Student: The target is the Appr-1-p processing protein from Eubacteriales: MVREITGDLLSCDADVICHQVNYYGVMGGGIAAAIRRRVLTDSQYSKYQRLCAAHGDNLLGKVQYLRCKKNRVIANVFSQRDMSTDYPAFRKCMIEVRDWAKEQGYTVAVPGRIGCGIAGGNWDTVRGILYDIFANDGDLIIVNWDKEA

The starting binder is: MKGHTKLSTERIGSIELRVWQKEDGSVIGVAQDLRDPAASAIFKVPSADASRREVIEAAVRAFEKKGRIEGLSPADREALRLLREAAAA

The predicted pose of the binder on its target:
Amino acid sequence: MVREITGDLLSCDADVICHQVNYYGVMGGGIAAAIRRRVLTDSQYSKYQRLCAAHGDNLLGKVQYLRCKKNRVIANVFSQRDMSTDYPAFRKCMIEVRDWAKEQGYTVAVPGRIGCGIAGGNWDTVRGILYDIFANDGDLIIVNWDKEA
Amino acid sequence: MKGHTKLSTERIGSIELRVWQKEDGSVIGVAQDLRDPAASAIFKVPSADASRREVIEAAVRAFEKKGRIEGLSPADREALRLLREAAAA
């Protein structure tokens, strides 16, 4: 099932919040900056940076889960090849997230236009991938108007 | 970074500027404020032979692009100011 709502991604009721990350260890753009500032502790951010340093571009198509306060999970979705959205990697990552979240009984949220800012993804394409994965399997919330400073 | 060769690291105020070359020969830079790590940008560097000024100018363009697409936080604006000053020196 897919629902689209308007609101603040970081205040929604989902158990898992996904965002697209690079494998260079910086959360400087869009919702990633807000997650770094508002959600991740320095220790959790260091875990992401160490994973990037250890594995580099081998992280493409993989997901890192960070358990945060209030049992909220941040899913770092490695769907960016260098500085650009990679649609095959995004599909692979989101299938993995769906399957993992189903096993946990978790609802998943993504920001509207995930991967479509600086990374240059086409929202129609990305949204199509999300509906292909979640329309008849699992629970996804797309949270539009996710821009935070 | 696995598979990458570090070319340089420099501090400009609180900004750390890192540059390395990938196995395919492309050169990647990161500028990050060590006090506010979300004030950061990733960018391509023109070549492994790029001068210090060219690297800093690439970082400036990356923050300018960030501003056009997503807007700049106060920390982003300070990072951009420091980088512009360094490029002009």

Tutor: Every structure and binding effect here is a prediction, not a measurement, and may be mistaken.

Student: The first swap is I42H. The binder's Ile42, on strand 4, rests against the target's Asn22, Tyr24, Val26 and Met83. If this design were built, would it outbind our starting template?

Tutor: Probably not; it is predicted to fall far short. No reliable bound structure emerges. That patch is largely hydrophobic, so a polar ring likely suits it poorly.

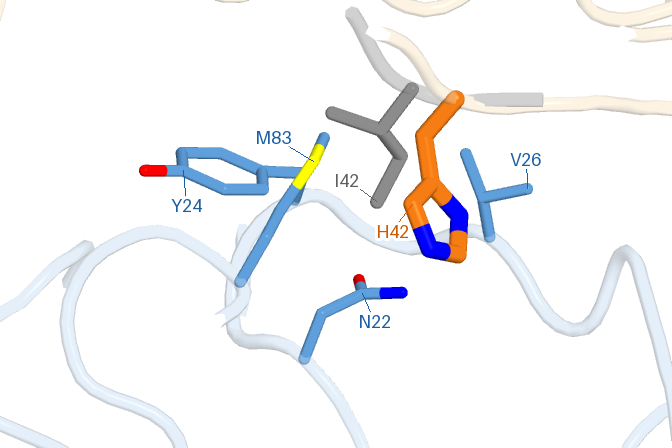
The I42H swap near the target's Asn22, Tyr24, Val26 and Met83, with the old side chain gray, the new one orange and target residues blue. The close-ups each come from a single predicted structure, whose polar contacts are dashed; the text goes by what most predictions agree on, which may be fewer bonds.

Student: With I42D facing that same patch, does the binder attach better?

Tutor: No, it is expected to attach far less well, again without a dependable pose. Burying a charge against Tyr24, Val26 and Met83 probably costs water contacts that nothing replaces.

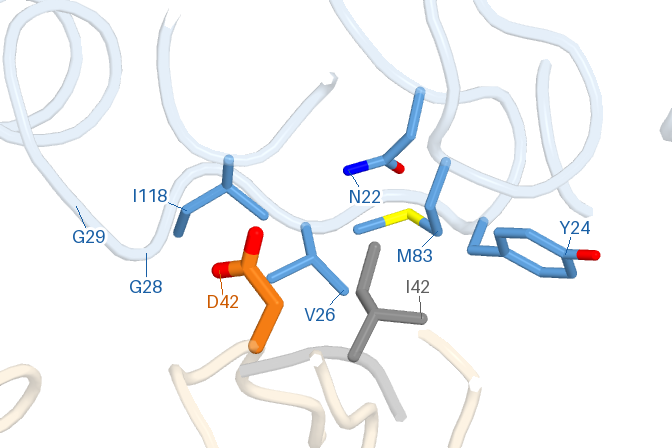
The I42D swap with the target's Asn22, Tyr24, Val26 and Met83 among the surrounding residues.

Student: On helix 1, the binder's Lys66 hydrogen-bonds to the backbone of the target's Gly28 and leans on Ile118. Does K66F improve binding?

Tutor: No, predicted binding gets much worse, and the binder's placement becomes uncertain. Phenylalanine cannot donate that hydrogen bond, and its rigid ring may not fit where a flexible chain does.

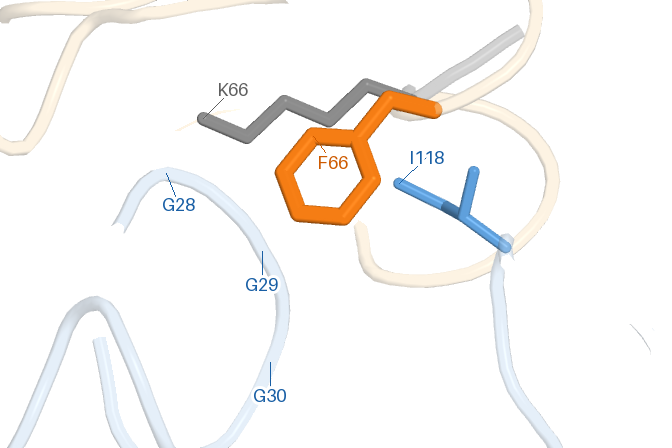
The K66F design laid onto the template's pose, beside the target's Gly28, Gly29, Gly30 and Ile118.

Student: The binder's Ser40, on strand 4, touches the target's Val26. Would S40H beat the template?

Tutor: It would probably fall well short. His40 keeps Val26 and reaches Gly28, hydrogen-bonding to its backbone. Despite some gains elsewhere, the binder's Asp36 loses its salt bridge to the target's Arg37, and binder Ala38 leaves target Ala33 and Arg36. The larger ring seems to dislodge the neighboring loop.

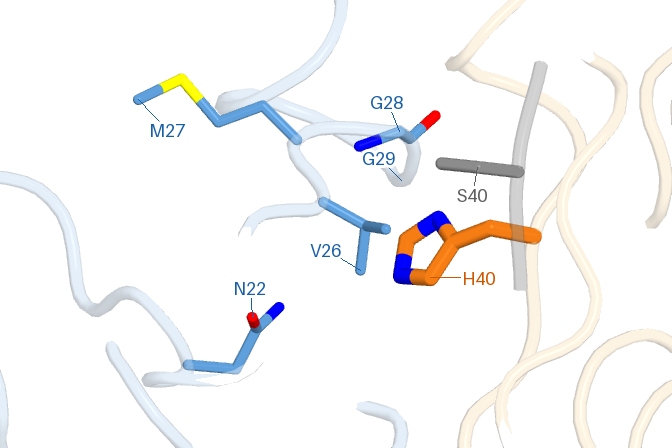
The S40H swap near the target's Val26, Met27 and Gly28.

Student: Ala39, in that binder loop, only grazes the target's Arg37. Does A39L attach better?

Tutor: No, less well in the prediction. Leucine still just brushes Arg37, while the binder's Gln32 and Ser73 lose their hydrogen bonds to the target's Tyr45 and Arg37, respectively. The added bulk may disturb its neighbors while covering little new surface.

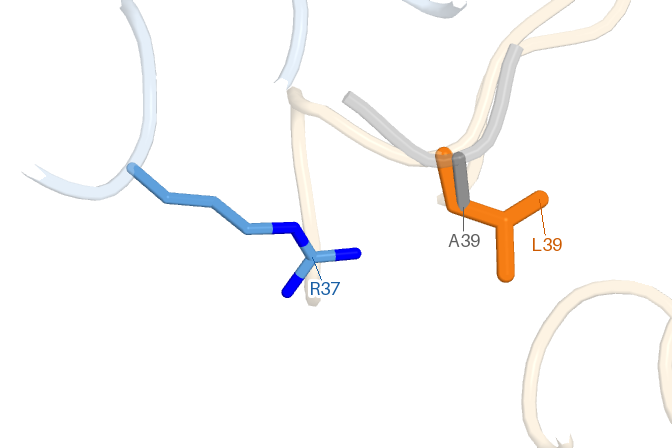
The A39L swap beside the target's Arg37.

Student: Next is M1W/K2S/W20M/A38D. The binder's Met1 and strand 2 Trp20 touch the target's Tyr24, its Lys2 pairs backbones with Ala53, and its Ala38 nestles against Ala33, Arg36 and Arg37. Does this stick better?

Tutor: No, computed binding is worse. Trp1 adds the target's Cys52 and Ala53, and Ser2 adds Ala54 and His55, but Met20 hardly reaches Tyr24. Asp38 forms a salt bridge with Arg37 as the binder's Asp36 loses its own, and binder Pro37 and Ser40 lose their packing. The losses may outweigh the gains, but no single swap can be blamed.

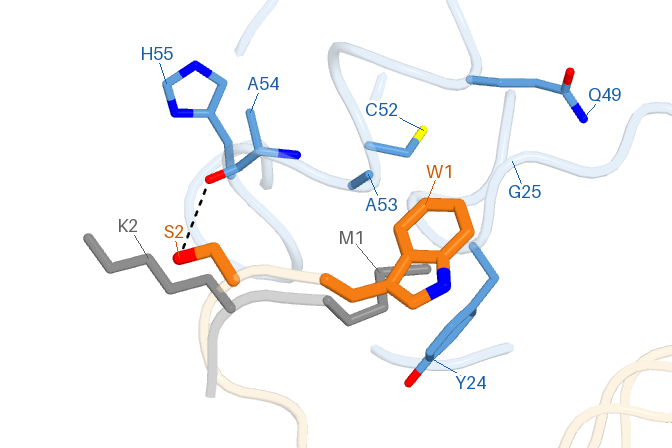
The M1W and K2S swaps near the target's Tyr24, Cys52, Ala53, Ala54 and His55.

Student: The binder's Glu70, on helix 1, lies against the target's Gly29 and Ile118 and hydrogen-bonds to the Gly30 backbone. Would E70D beat the template?

Tutor: Most likely yes, by the prediction, so it becomes the new template. Asp70 keeps those contacts and also settles against Gly30. Elsewhere, binder Lys2 gains target Ala54, and binder Ile28 gains target Met83. Glycines leave backbone NH groups exposed, and a shorter acid may meet them more snugly.

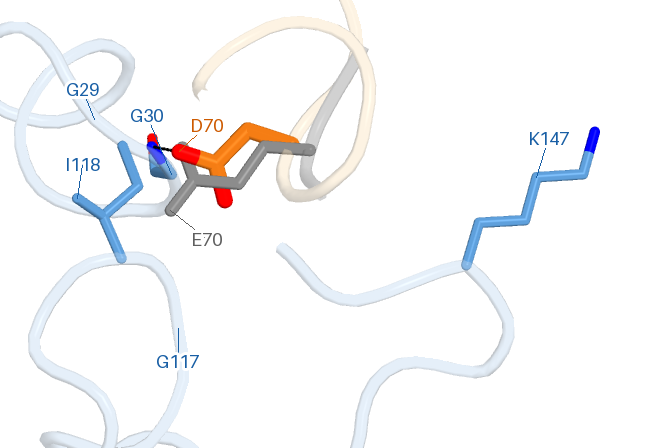
The E70D swap near the target's Gly29, Gly30, Gly117 and Ile118.

Student: Ala75, on the binder's helix 2, has only a glancing contact with the target's Arg37. Is attachment better after A75S?

Tutor: No, it is modelled about as before, so the template stays. Serine hardly reaches Arg37 either, and binder Lys2 slips off target Ala54. A hydroxyl this peripheral probably has little to do.

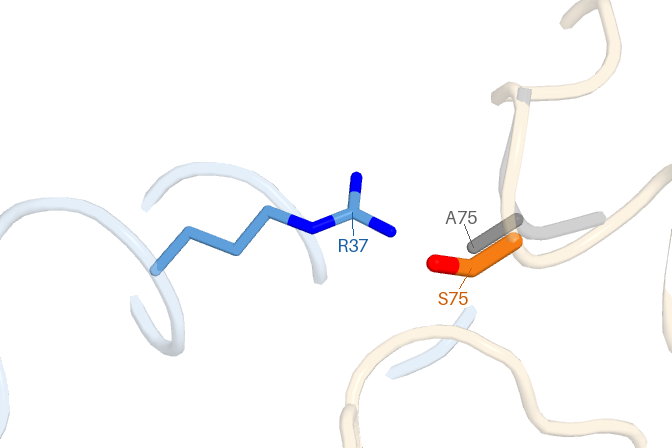
The A75S swap beside the target's Arg37.

Student: The binder's Val55, on helix 1, has no lasting contact with the target. Does V55T help?

Tutor: No, predicted binding stays roughly where it is, and we keep Val55 for now. Threonine has a similar shape and also stays clear of the target. The binder's Ile28 loses the target's Met83, apparently at little cost.

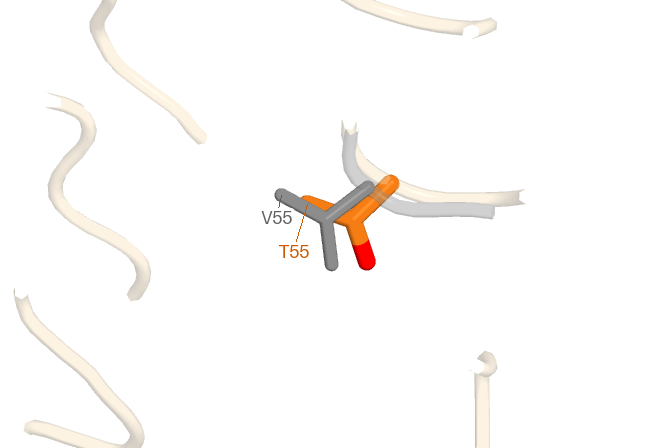
The V55T swap, with no target residue near enough to draw.

Student: The binder's Lys2, in the N-terminal loop, still pairs backbones with the target's Ala53 and now touches Ala54. Would K2P outbind the template?

Tutor: Most likely, yes; predicted binding improves, and K2P joins E70D in the template. Pro2 gives up the hydrogen bond but sits against Ala54 and His55. The binder's Met1 gains the target's Gly56, and its His4 packs and hydrogen-bonds with Tyr24, though its Ile28 leaves Met83. Proline restricts the backbone, which may hold this end in a useful shape.

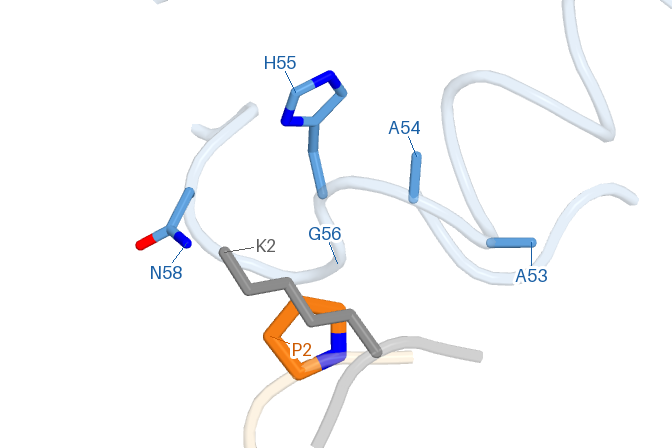
The K2P swap near the target's Ala53, Ala54, His55 and Gly56.

Student: Does A38G attach better? That is the binder's loop alanine against the target's Ala33, Arg36 and Arg37.

Tutor: No, it is expected to attach less well. Gly38 loses that packing and only skims the target's Met27 and Gly28. The methyl group probably fills a small hollow, and glycine may also loosen the loop.

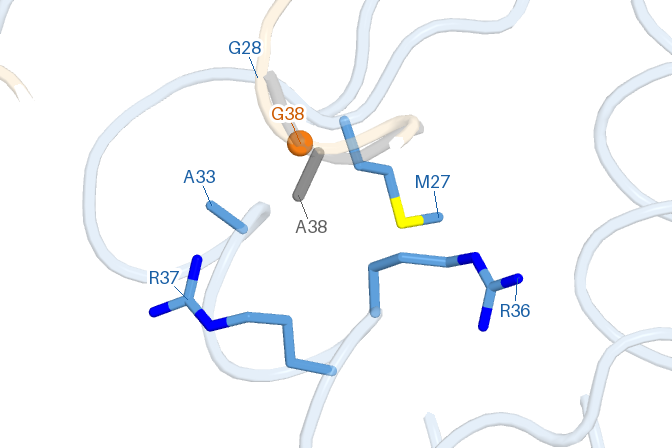
The A38G swap among the target's Met27, Gly28, Ala33, Arg36 and Arg37.

Student: In the same binder loop, Asp36 forms a salt bridge with the target's Arg37. Does D36M make it stick better?

Tutor: No, modelled binding gets worse. Met36 finds no stable partner, binder Pro37 leaves target Tyr45, and binder Ala38 leaves target Arg36 and Arg37. The charge pair seems to anchor the whole loop.

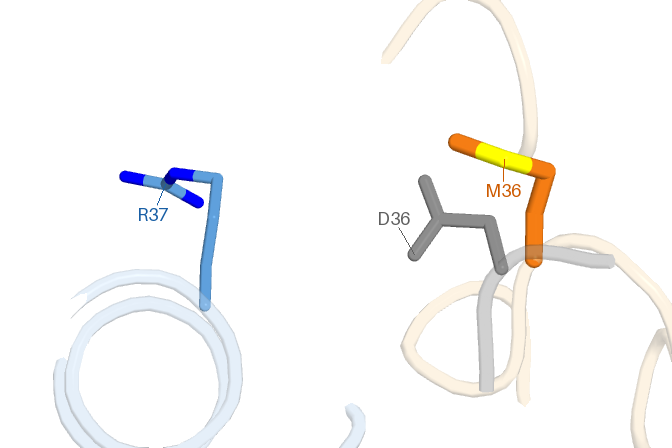
The D36M swap beside the target's Arg37.

Student: Now E10D/I42L/V55T/A75S. The binder's Glu10, on strand 1, and Val55 make no steady target contact, Ala75 grazes Arg37, and Ile42 sits on Asn22, Tyr24, Val26 and Met83. Would this beat the template?

Tutor: Most likely yes, the prediction says, and all four swaps enter the template. Leu42 keeps Asn22, Tyr24 and Met83 but drops Val26, and binder Val30 leaves Tyr24. Asp10 and Thr55 stay clear of the target, and Ser75 still grazes Arg37. Leucine preserves the hydrophobic character that histidine and aspartate lack, but the contacts don't explain the gain. V55T and A75S each look neutral on an earlier template, yet nothing isolates I42L or E10D.

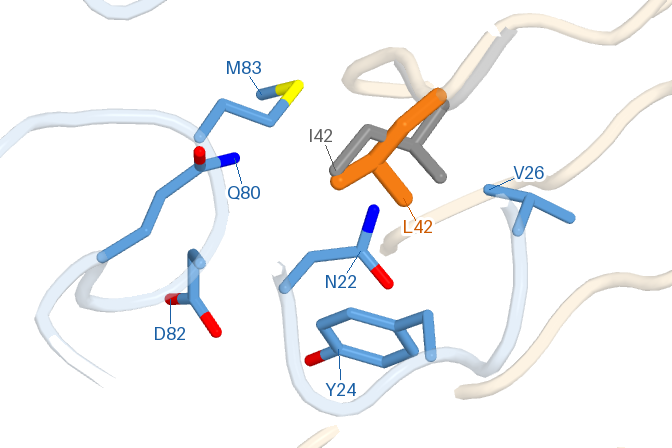
The I42L swap near the target's Asn22, Tyr24, Val26 and Met83.

Student: Back at the binder's Ala38, against the target's Ala33, Arg36 and Arg37, does A38R improve attachment?

Tutor: No, it is predicted to attach far less well, with no trustworthy bound arrangement. A long, positive side chain probably crowds the hollow and is repelled by the target's arginines.

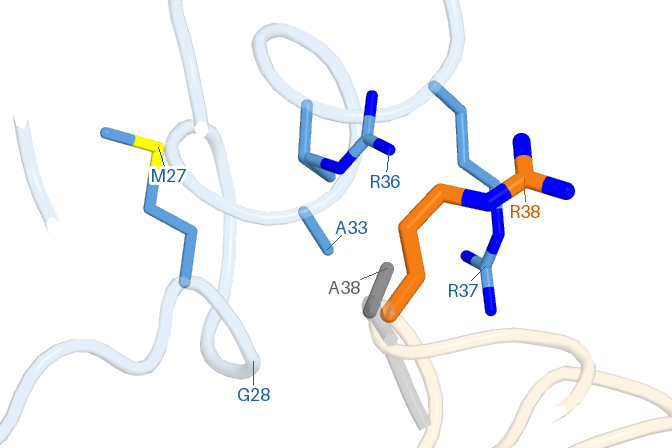
The A38R design laid onto the template's pose, near the target's Ala33, Arg36 and Arg37.

Student: The binder's Ser40 now hydrogen-bonds to the target's Gly28 backbone as well as touching Val26. Does S40D help?

Tutor: No, computed binding is much worse. Asp40 keeps Val26 and hydrogen-bonds to the backbone of Met27 and Gly28, while binder Gln32 loses target Val26. Burying a charge may cost more than those bonds repay. Taken with histidine, this suggests a site suited to something small and neutral.

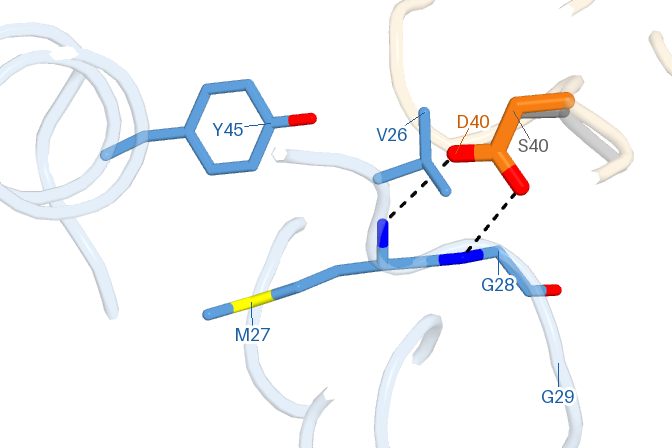
The S40D swap near the target's Val26, Met27 and Gly28.

Student: The binder's Ile28, on strand 3, touches the target's Tyr24 and Asp82. Would I28W outbind the template?

Tutor: Probably not; the prediction puts it far behind. Trp28 lands on the target's Ile118 instead. The binder's His4 and Ser40 lose their hydrogen bonds to Tyr24 and Gly28, and its Gln32 leaves Val26. The big ring seems to force a different seating.

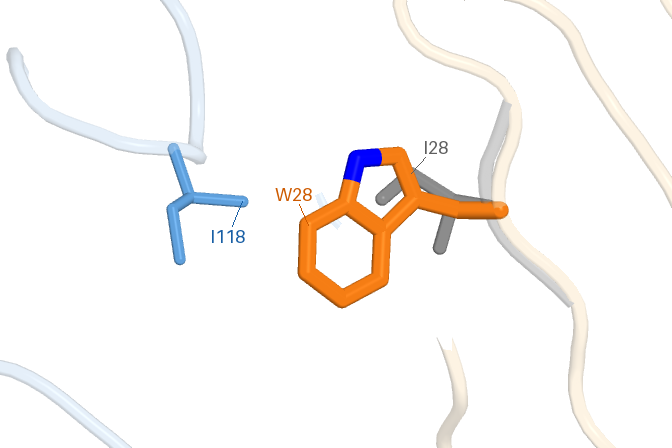
The I28W swap near the target's Ile118, with the old binder laid onto the new pose.

Student: The binder's Ala39 still just brushes the target's Arg37. Is attachment better after A39Q?

Tutor: No, it is expected to be far weaker. Gln39 merely skims the target's Gly28, binder Asp70 loses its packing against Gly30, and binder Ser73 loses its hydrogen bond to Arg37. As with leucine, a larger side chain appears to upset nearby contacts.

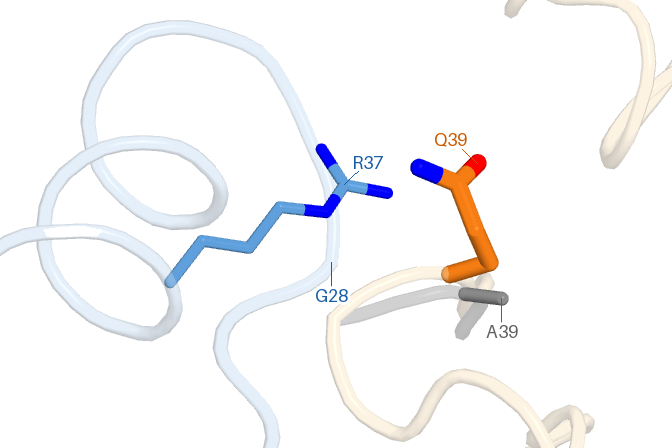
The A39Q swap near the target's Gly28 and Arg37.

Student: Which design is best overall?

Tutor: The template carrying K2P/E10D/I42L/V55T/E70D/A75S. It has a confidently modelled interface and is predicted to bind far better than the start: MPGHTKLSTDRIGSIELRVWQKEDGSVIGVAQDLRDPAASALFKVPSADASRRETIEAAVRAFEKKGRIDGLSPSDREALRLLREAAAA

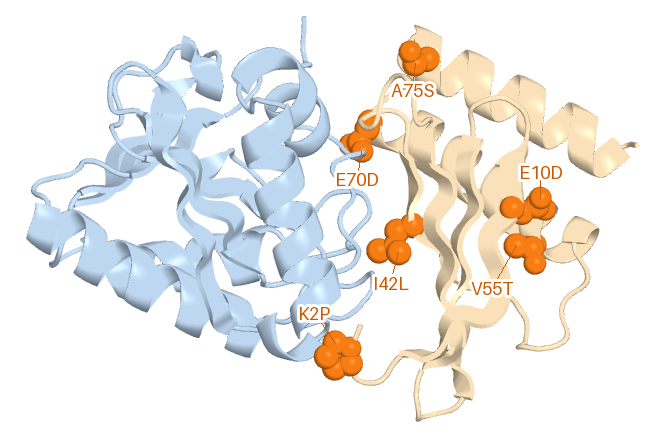
The final complex, with the target pale blue, the binder pale orange and side chains that differ from the start as orange spheres.

Student: So what does this target want from a binder?

Tutor: The predictions favor hydrophobic cover for the target's Tyr24 and Met83, with leucine or isoleucine at binder position 42. The binder's Met1, His4, Trp20 and Ile28 also gather around Tyr24, and its Lys22 pairs with Asp82.

Along the target's Gly28 to Gly30, they favor well-fitted backbone hydrogen bonds from the binder's Ser40, Lys66 and a short acid at 70, while binder Ile69 covers target Gly117 and Ile118. Near the target's Arg37, they favor the binder's Asp36 for the salt bridge, Ser73 for a hydrogen bond, and alanines at 38 and 39. Proline at binder position 2 suits the target's Ala54 and His55.

They disfavor histidine or aspartate at binder positions 40 and 42, extra bulk at 28 and 39, glycine or arginine at 38, and hydrophobic replacements for Asp36 and Lys66. A new contact is worth little in these predictions if it unseats the ones around it.